Biochemist: The target is elongation factor P from Actinomycetota, with this sequence: MIEKRSMQFLYRDGADYVFMDDETYDQRNLAPAALGAAAQYLVEQATALILLFGEEVIGVELPAAVELVITETEPGVQGDRVSGARKPATLETGLVVQVPLFIESGERVKVDTRSGDYLSRA

The starting design is a 65-residue minibinder: QTEREQKEEILREFREILEEAAAAGLGERARAAEKTMERAAKQDLKTFLFVFRIIQKFFKKAMAQ

Predicted complex (target, then binder):
């Protein structure tokens, strides 16, 4: 009834996301609506499970955590800081996440794909 | 080396992979990969190379079994 296909994200083609099936190597275009919030965690090389009902894509499942690169964040404030303080950081996908103050721009971090929370350095 | 020349070199390597894949009984996958590469060739070089490396990796794994 519902089939899950493991697929690799290749690139954007206009508004669409182009995926390739890991087993058949066939490609499939997914519209942004099919991805919903998942698009905010999607980078090249990402894998996903595409949920199909017949020929229709009805959903996308991402790994529980993904690795993303921080493109912009404030430098840490010099001086003593209490554990638990956080600052916003923009990821390569445009998603904004709260990170520990010691995190710098250019770092790769793990993010929870369900909550959007920072998990750790990658 | 120009972008066109680099893409031509990638396509030459890809055609070798297609021949090996067909000989290994992966003809259906080879045809699917060819269509994927044709579409990727219309993208910038970085994207084209990335797609080629993914396909190359998949075929290497499939033929190693």
């Amino acid at each position: 009834m519902i089939e899950k296909r493991s697929m690799q994200f290749l690139y954007r083609d206009g508004a669409d996301y182009v995926f390739m099936d890991d087993e058949t190597y066939d490609q499939r275009n997914l519209a942004p609506a099919a991805l919903g919030a998942a698009a905010q965690y999607l980078v090249e090389q990402a894998t996903a499970l595409i949920l199909l009902f017949g020929e229709e894509v009805i959903g996308v499942e991402l790994p529980a955590a993904v690795e993303l690169v921080i493109t912009e964040t404030e430098p840490g404030v010099q001086g003593d800081r209490v554990s638990g303080a956080r600052k916003p950081a923009t990821l390569e996908t445009g998603l904004v996440v709260q990170v520990p103050l010691f995190i710098e721009s250019g770092e790769r971090v793990k993010v929870d794909t369900r909550s959007g929370d920072y998990l750790s350095r990658a | 080396q120009t972008e066109r020349e680099q893409k031509e070199e990638i396509l030459r390597e890809f055609r070798e992979i297609l021949e090996e894949a067909a000989a290994a009984g992966l003809g259906e996958r080879a045809r699917a990969a060819e269509k994927t590469m044709e579409r990727a060739a219309k993208q910038d070089l970085k994207t084209f190379l990335f797609v080629f490396r993914i396909i190359q990796k998949f075929f290497k794994k499939a033929m190693a079994q």

Structural biologist: All the structures and binding changes here are computed predictions for each variant, not measurements.

Biochemist: The first candidate combines Thr36His, Ala40Ile, Ile55Leu and Phe58Leu in the binder. What do the original residues touch, and what happens?

Structural biologist: On helix 2, Thr36 grazes target Leu10, Met20, Tyr25 and Gln27, and Ala40 grazes target Tyr11. On helix 3, Ile55 rests on target Met20, while Phe58 covers target Met20, Asp22 and Tyr25, with a backbone hydrogen bond to that tyrosine. Predicted affinity falls sharply, so the starting design stays. No reliable bound arrangement emerges, and the loss cannot be assigned to any one mutation.

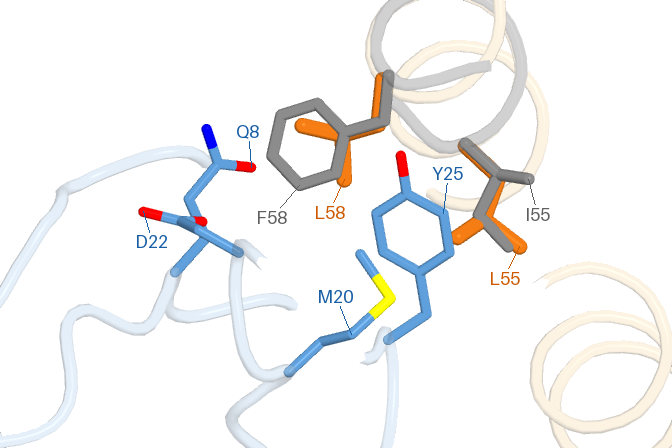
Phe58Leu and Ile55Leu are shown with old side chains in gray, new ones in orange, and target Gln8, Met20, Asp22 and Tyr25 in blue. Here and below, any dashes link polar atoms that lie close in one sampled model; the text counts only contacts that most of the models share.

Biochemist: What about Val51Tyr on its own?

Structural biologist: Val51, on binder helix 3, sits against Leu10 and Tyr11 in a target strand. The mutation is predicted to be very damaging and is dropped. The binder cannot be placed with confidence, but a plausible explanation is that a tyrosine ring is too bulky for the space valine occupies.

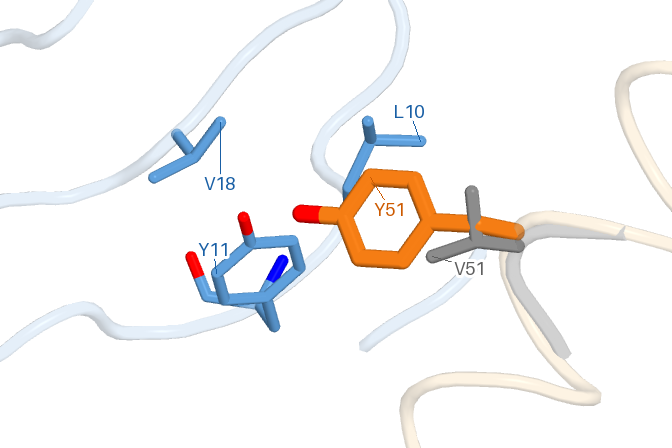
Val51Tyr is laid onto the earlier design's pose, beside target Leu10, Tyr11 and Val18.

Biochemist: How does the neighboring mutation, Phe50Met, fare?

Structural biologist: Binder Phe50 lies against target Leu10, Glu44 and Gln45. Methionine is predicted to improve binding greatly, making this the best design so far. It keeps the same partners, while binder Ile54 shifts from target Gln8 to Gln45 and binder Arg39 gains packing against target Asp13 and Val18. A flexible chain may fit this partly polar patch better than a rigid ring, letting the helices settle.

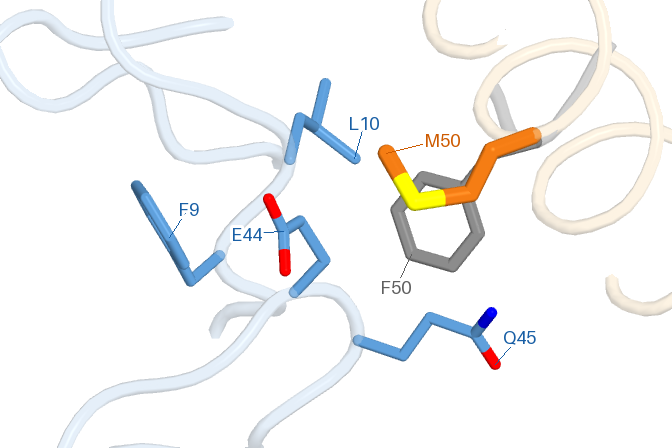
Phe50Met appears with target Phe9, Leu10, Glu44 and Gln45.

Biochemist: With Met50 in the binder, what does Ala32Thr do?

Structural biologist: Ala32, on binder helix 2, nestles against target Tyr25 and Asp26. This candidate underperforms badly in silico, so alanine stays. Threonine touches the same residues and binder Ala33 now meets target Tyr25, but binder Arg39 loses its packing against target Asp13 and Val18. The added bulk may nudge the helix out of position.

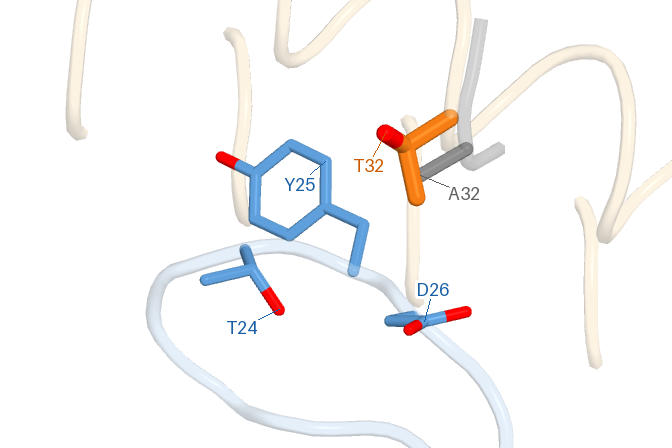
Ala32Thr is drawn beside target Thr24, Tyr25 and Asp26.

Biochemist: And Phe58Asn?

Structural biologist: In the best design so far, binder Phe58 spreads across target Gln8, Met20, Asp22 and Tyr25. Asparagine is expected to reduce affinity substantially and is not kept. It hydrogen-bonds to target Gln8 and retains the packing and backbone bond with target Tyr25, but no longer reaches Met20 or Asp22. Binder Arg39 also loses packing. A short polar side chain probably leaves too much of this surface uncovered.

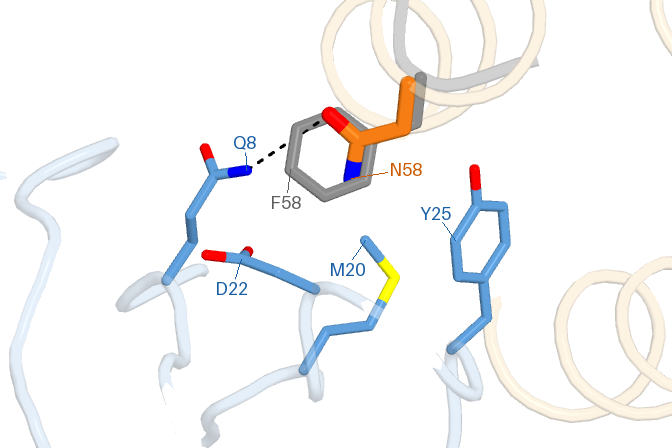
Phe58Asn is shown among target Gln8, Met20, Asp22 and Tyr25.

Biochemist: What happens with Thr36Val, which swaps a hydroxyl for a methyl group?

Structural biologist: Binder Thr36 at this stage hydrogen-bonds to the backbone of target Tyr25. Predicted affinity is essentially unchanged, and threonine stays. Valine gives up that bond and leans on target Met20 and Gln27, while binder Ala32 loses target Asp26 and binder Ile55 loses target Met20. The gains and losses seem to cancel.

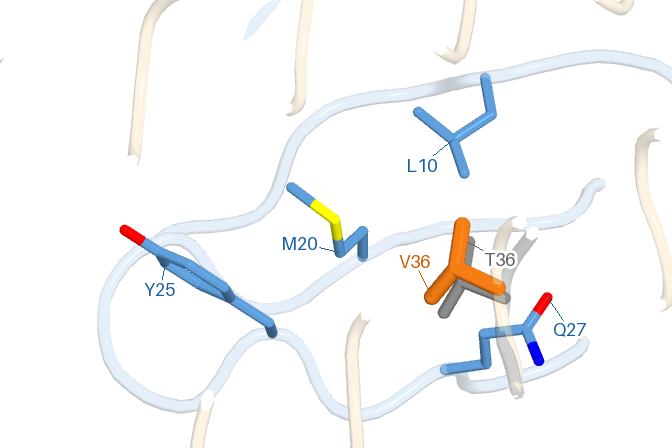
Thr36Val appears with target Leu10, Met20, Tyr25 and Gln27.

Biochemist: Further along helix 2, how does Arg39Asn do?

Structural biologist: Binder Arg39 forms a salt bridge with target Asp13, lies against it and target Val18, and hydrogen-bonds to target Asn29. The mutation is predicted to be advantageous and is carried forward. Asparagine exchanges those contacts for packing and a hydrogen bond with target Gln27, and binder Ala33 gains target Tyr25. A compact amide pairing may cost less than immobilizing a long, charged side chain.

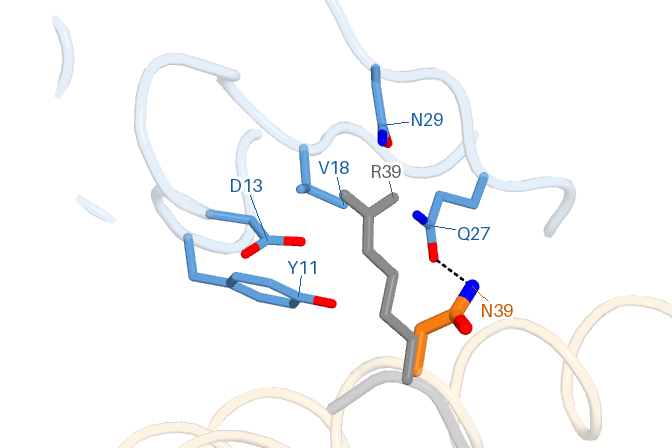
Arg39Asn is drawn with target Asp13, Val18, Gln27 and Asn29.

Biochemist: What if that position changes again, with Asn39Asp?

Structural biologist: Binder Asn39 has target Gln27 as its partner. Aspartate is predicted to impair binding, so asparagine remains. The hydrogen bond to Gln27 survives without the packing, and target Tyr25 loses both its contact with binder Ala33 and its bond to binder Thr36. Since the shapes are similar, the likely cause is the negative charge or the missing amide donor.

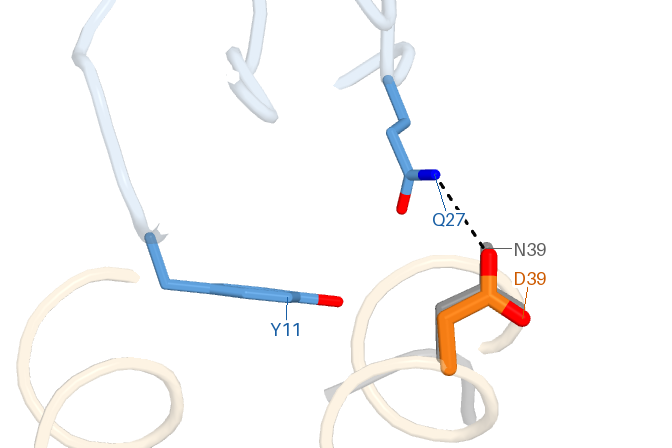
Asn39Asp is shown near target Tyr11 and Gln27.

Biochemist: What is the prediction for Thr47Leu?

Structural biologist: Thr47, early in binder helix 3, rests against target Tyr11. Predicted affinity falls steeply, and the mutation is discarded. Leucine still touches that tyrosine, so the contacts do not explain the drop. Shape may matter, since leucine branches farther from the backbone than threonine does.

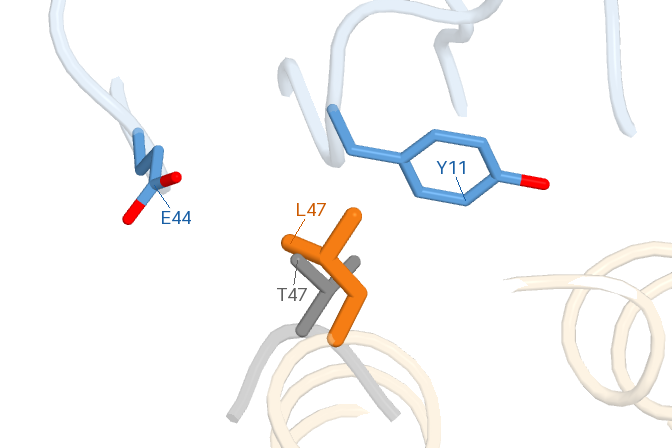
Thr47Leu appears beside target Tyr11 and Glu44.

Biochemist: And Ile55Ser?

Structural biologist: Binder Ile55 makes a hydrophobic contact with target Met20. Serine is expected to reduce affinity greatly and is left behind. It has no stable contact with the target, and target Gln8 now touches binder Ile54 instead of Phe58. Serine is probably too small and polar to cover the methionine.

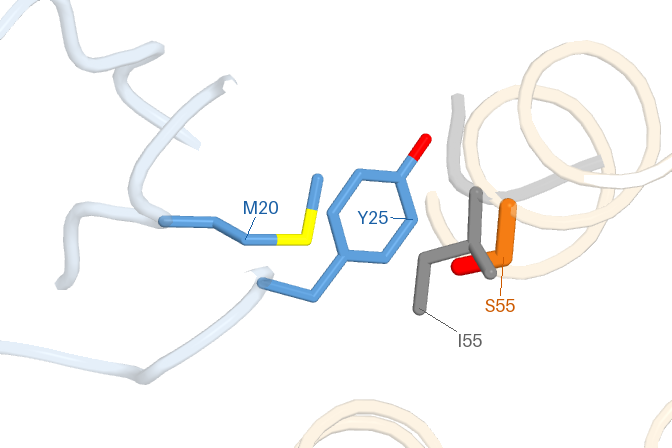
Ile55Ser is drawn with target Met20 and Tyr25.

Biochemist: How do Ile55Leu and Phe58Arg fare together?

Structural biologist: Both original binder residues touch target Met20, and Phe58 also covers target Gln8, Asp22 and Tyr25. This candidate outperforms the best design so far in silico and replaces it. Binder Leu55 reaches target Met20 and Tyr25. Binder Arg58 lies along target Met20, Asp22 and Tyr25, hydrogen-bonds to Gln8 and the Asp22 backbone, and forms a salt bridge with Asp22. The backbone bond to target Tyr25 goes, as does binder Met50's contact with target Glu44. Arginine plausibly preserves the ring's coverage while adding a complementary charge, though neither mutation is isolated here.

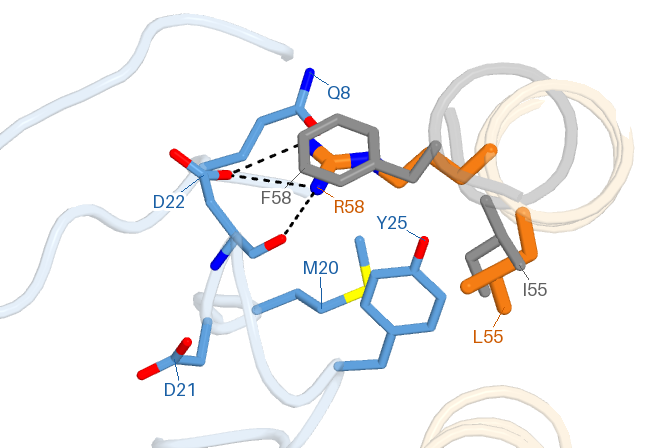
Phe58Arg and Ile55Leu are shown with target Gln8, Met20, Asp22 and Tyr25.

Biochemist: From there, what about Glu13Ala with Thr36Val?

Structural biologist: Glu13, on binder helix 1, has no lasting target contact, while binder Thr36 bonds to the backbone of target Tyr25. The pair is predicted to be tolerated, without a gain, and is not adopted. Binder Ala13 is likewise unengaged, and Val36 trades the hydrogen bond for contact with target Met20. Binder Ala33 and Leu55 lose target Tyr25. Again, it looks like an even exchange.

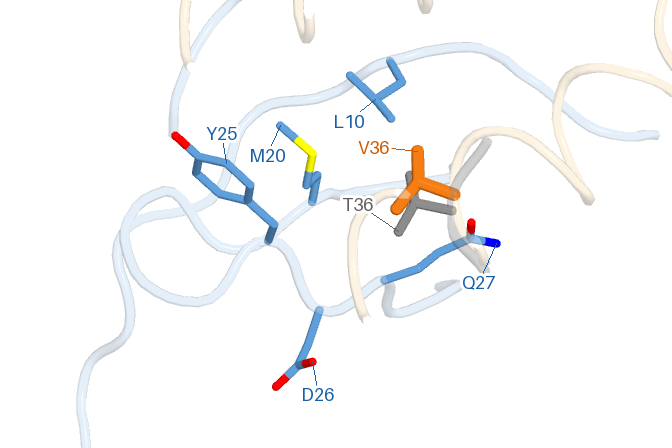
Thr36Val is drawn among target Leu10, Met20, Tyr25, Asp26 and Gln27.

Biochemist: What does Thr36Tyr do alongside Arg58Val?

Structural biologist: Binder Thr36 still bonds to target Tyr25, and binder Arg58 engages target Gln8, Met20, Asp22 and Tyr25. The combination is predicted to impair binding severely and is rejected. There is no trustworthy pose to inspect. Tyrosine might crowd the interface, and valine lacks arginine's reach and charge, but their effects cannot be separated.

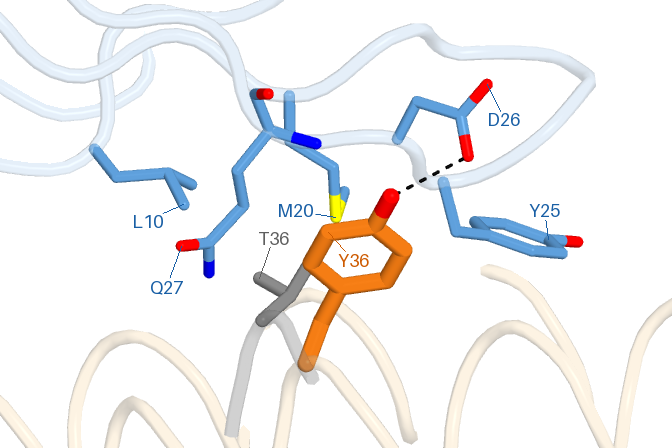
Thr36Tyr appears with target Leu10, Met20, Tyr25, Asp26 and Gln27.

Biochemist: How does Thr47Ile compare with the best design so far?

Structural biologist: Binder Thr47 still sits on target Tyr11. Predicted affinity holds about level, so the design is unchanged. Isoleucine keeps that contact. Like threonine, and unlike leucine, it branches at the beta carbon, suggesting that shape matters more here than the hydroxyl.

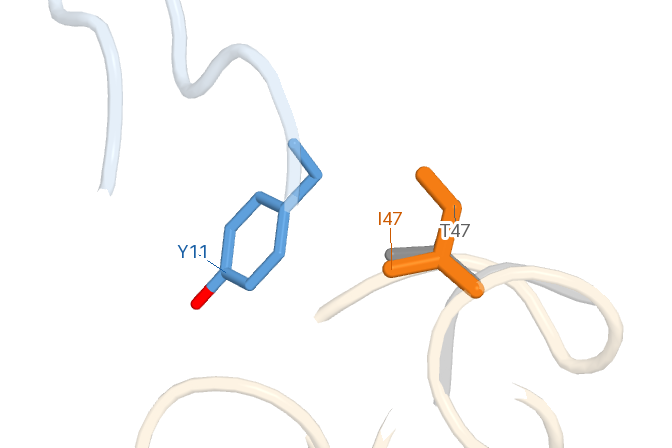
Thr47Ile is shown against target Tyr11.

Biochemist: And Glu3Asp?

Structural biologist: Glu3, on binder helix 1, makes no persistent contact with the target. The mutation is predicted to be neutral and is not retained. Aspartate makes none either, as seems reasonable for a conservative change away from the interface.

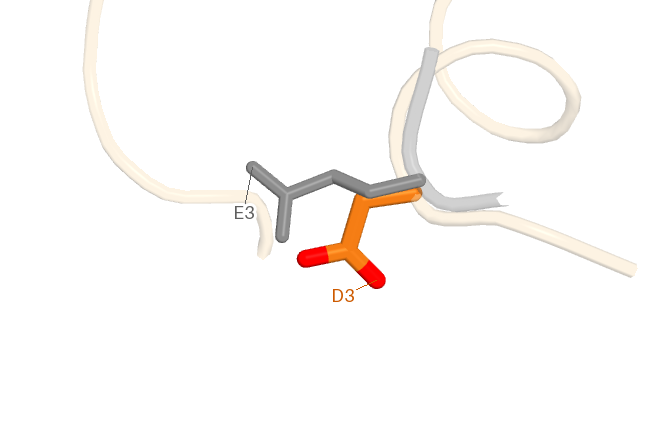
Glu3Asp is shown with no target residue close enough to draw.

Biochemist: What comes of combining Ala40Leu, Gln43Phe, Ile54Gln and Phe59Gln?

Structural biologist: Binder Ala40 brushes target Tyr11, and Gln43, in a binder loop, rests on the same ring. Binder Ile54 meets target Gln8 and Gln45, while binder Phe59 meets target Tyr25. In silico, this candidate underperforms by a wide margin and is set aside. Its placement is too uncertain to give new contacts. Crowding near target Tyr11 or lost hydrophobic packing along binder helix 3 could each contribute.

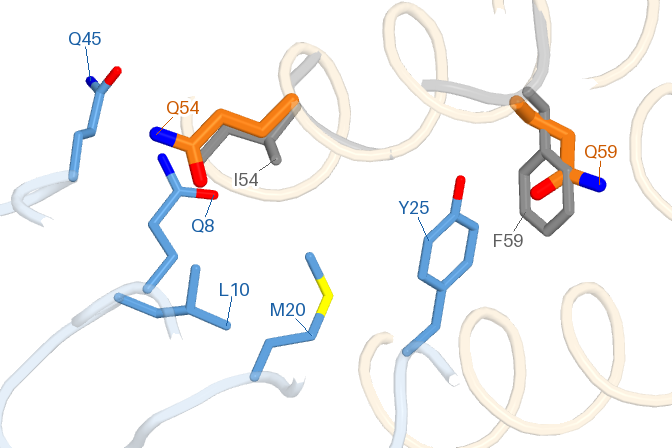
Ile54Gln and Phe59Gln are laid onto the earlier design's pose, with target Gln8, Leu10, Met20, Tyr25 and Gln45.

Biochemist: What about Leu11Ser, Thr36Val, Lys46Arg and Thr47Ile together?

Structural biologist: In the binder, neither Leu11 on helix 1 nor Lys46 on helix 3 touches the target consistently. Thr36 bonds to the backbone of target Tyr25, and Thr47 rests on target Tyr11. The set is expected to enhance affinity, and all four mutations are kept.

Binder Arg46 forms a salt bridge with target Glu44, Val36 meets target Met20, Ile47 keeps target Tyr11, and binder Ser11 stays unengaged. Elsewhere in the binder, Arg29 gains target Thr24 and Met50 regains target Glu44, while Val51 loses target Leu10, and Ala33 and Leu55 lose target Tyr25. Because Thr36Val and Thr47Ile are neutral in earlier candidates, the salt bridge is a tempting explanation, but no candidate separates it from Leu11Ser or a combined effect.

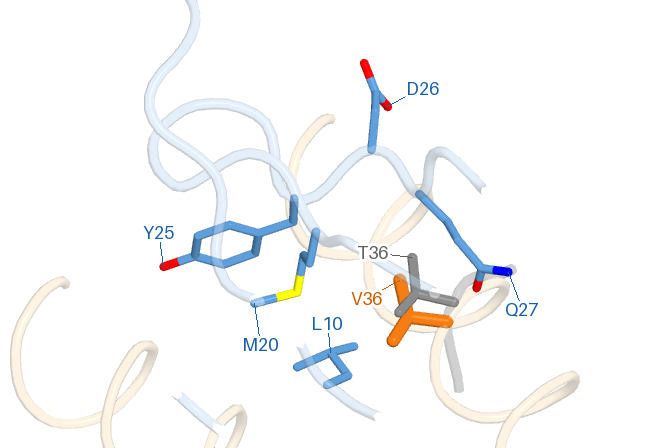
Thr36Val is shown beside target Leu10, Met20, Tyr25, Asp26 and Gln27.

Biochemist: Which design is best overall?

Structural biologist: That last candidate, whose predicted binding is far better than the starting design's and whose interface is modelled with confidence. It carries Leu11Ser, Thr36Val, Arg39Asn, Lys46Arg, Thr47Ile, Phe50Met, Ile55Leu and Phe58Arg.

Its sequence is: QTEREQKEEISREFREILEEAAAAGLGERARAAEKVMENAAKQDLRIFLMVFRILQKRFKKAMAQ

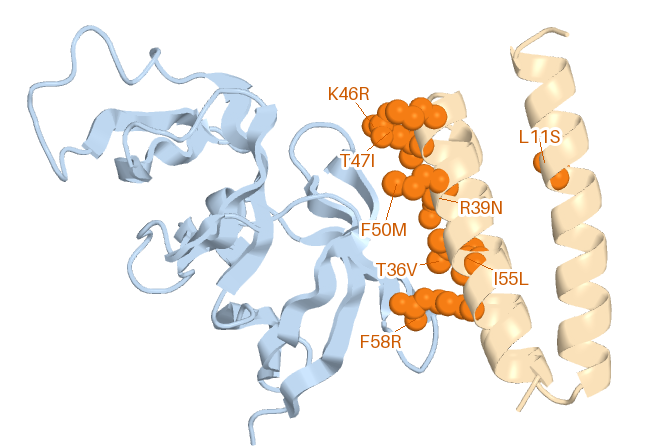
The whole final complex has the target in pale blue and the binder in pale orange, with side chains that differ from the start as orange spheres.

Biochemist: So what does this target want from a binder?

Structural biologist: The predictions favor helices 2 and 3 covering target Tyr11, Met20 and Tyr25, with polar partners around them. Against target Tyr11, they favor a beta-branched residue at binder position 47 and a compact valine at 51. Target Met20 calls for leucine or isoleucine at binder position 55 and a large side chain at 58, where arginine also pairs with target Asp22. Threonine and valine serve about equally at binder position 36, while binder Arg29, Ala32 and Phe59 surround target Tyr25.

The clearest individual gains in predicted binding come from flexible methionine at binder position 50, beside target Glu44 and Gln45, and neutral asparagine at 39, facing target Gln27. Binder Arg46 opposite target Glu44 is favored too, though only as part of a group.

On the binder, the predictions argue against extra bulk at 32 or 51, leucine at 47, aspartate at 39, and short polar residues at 55 or 58.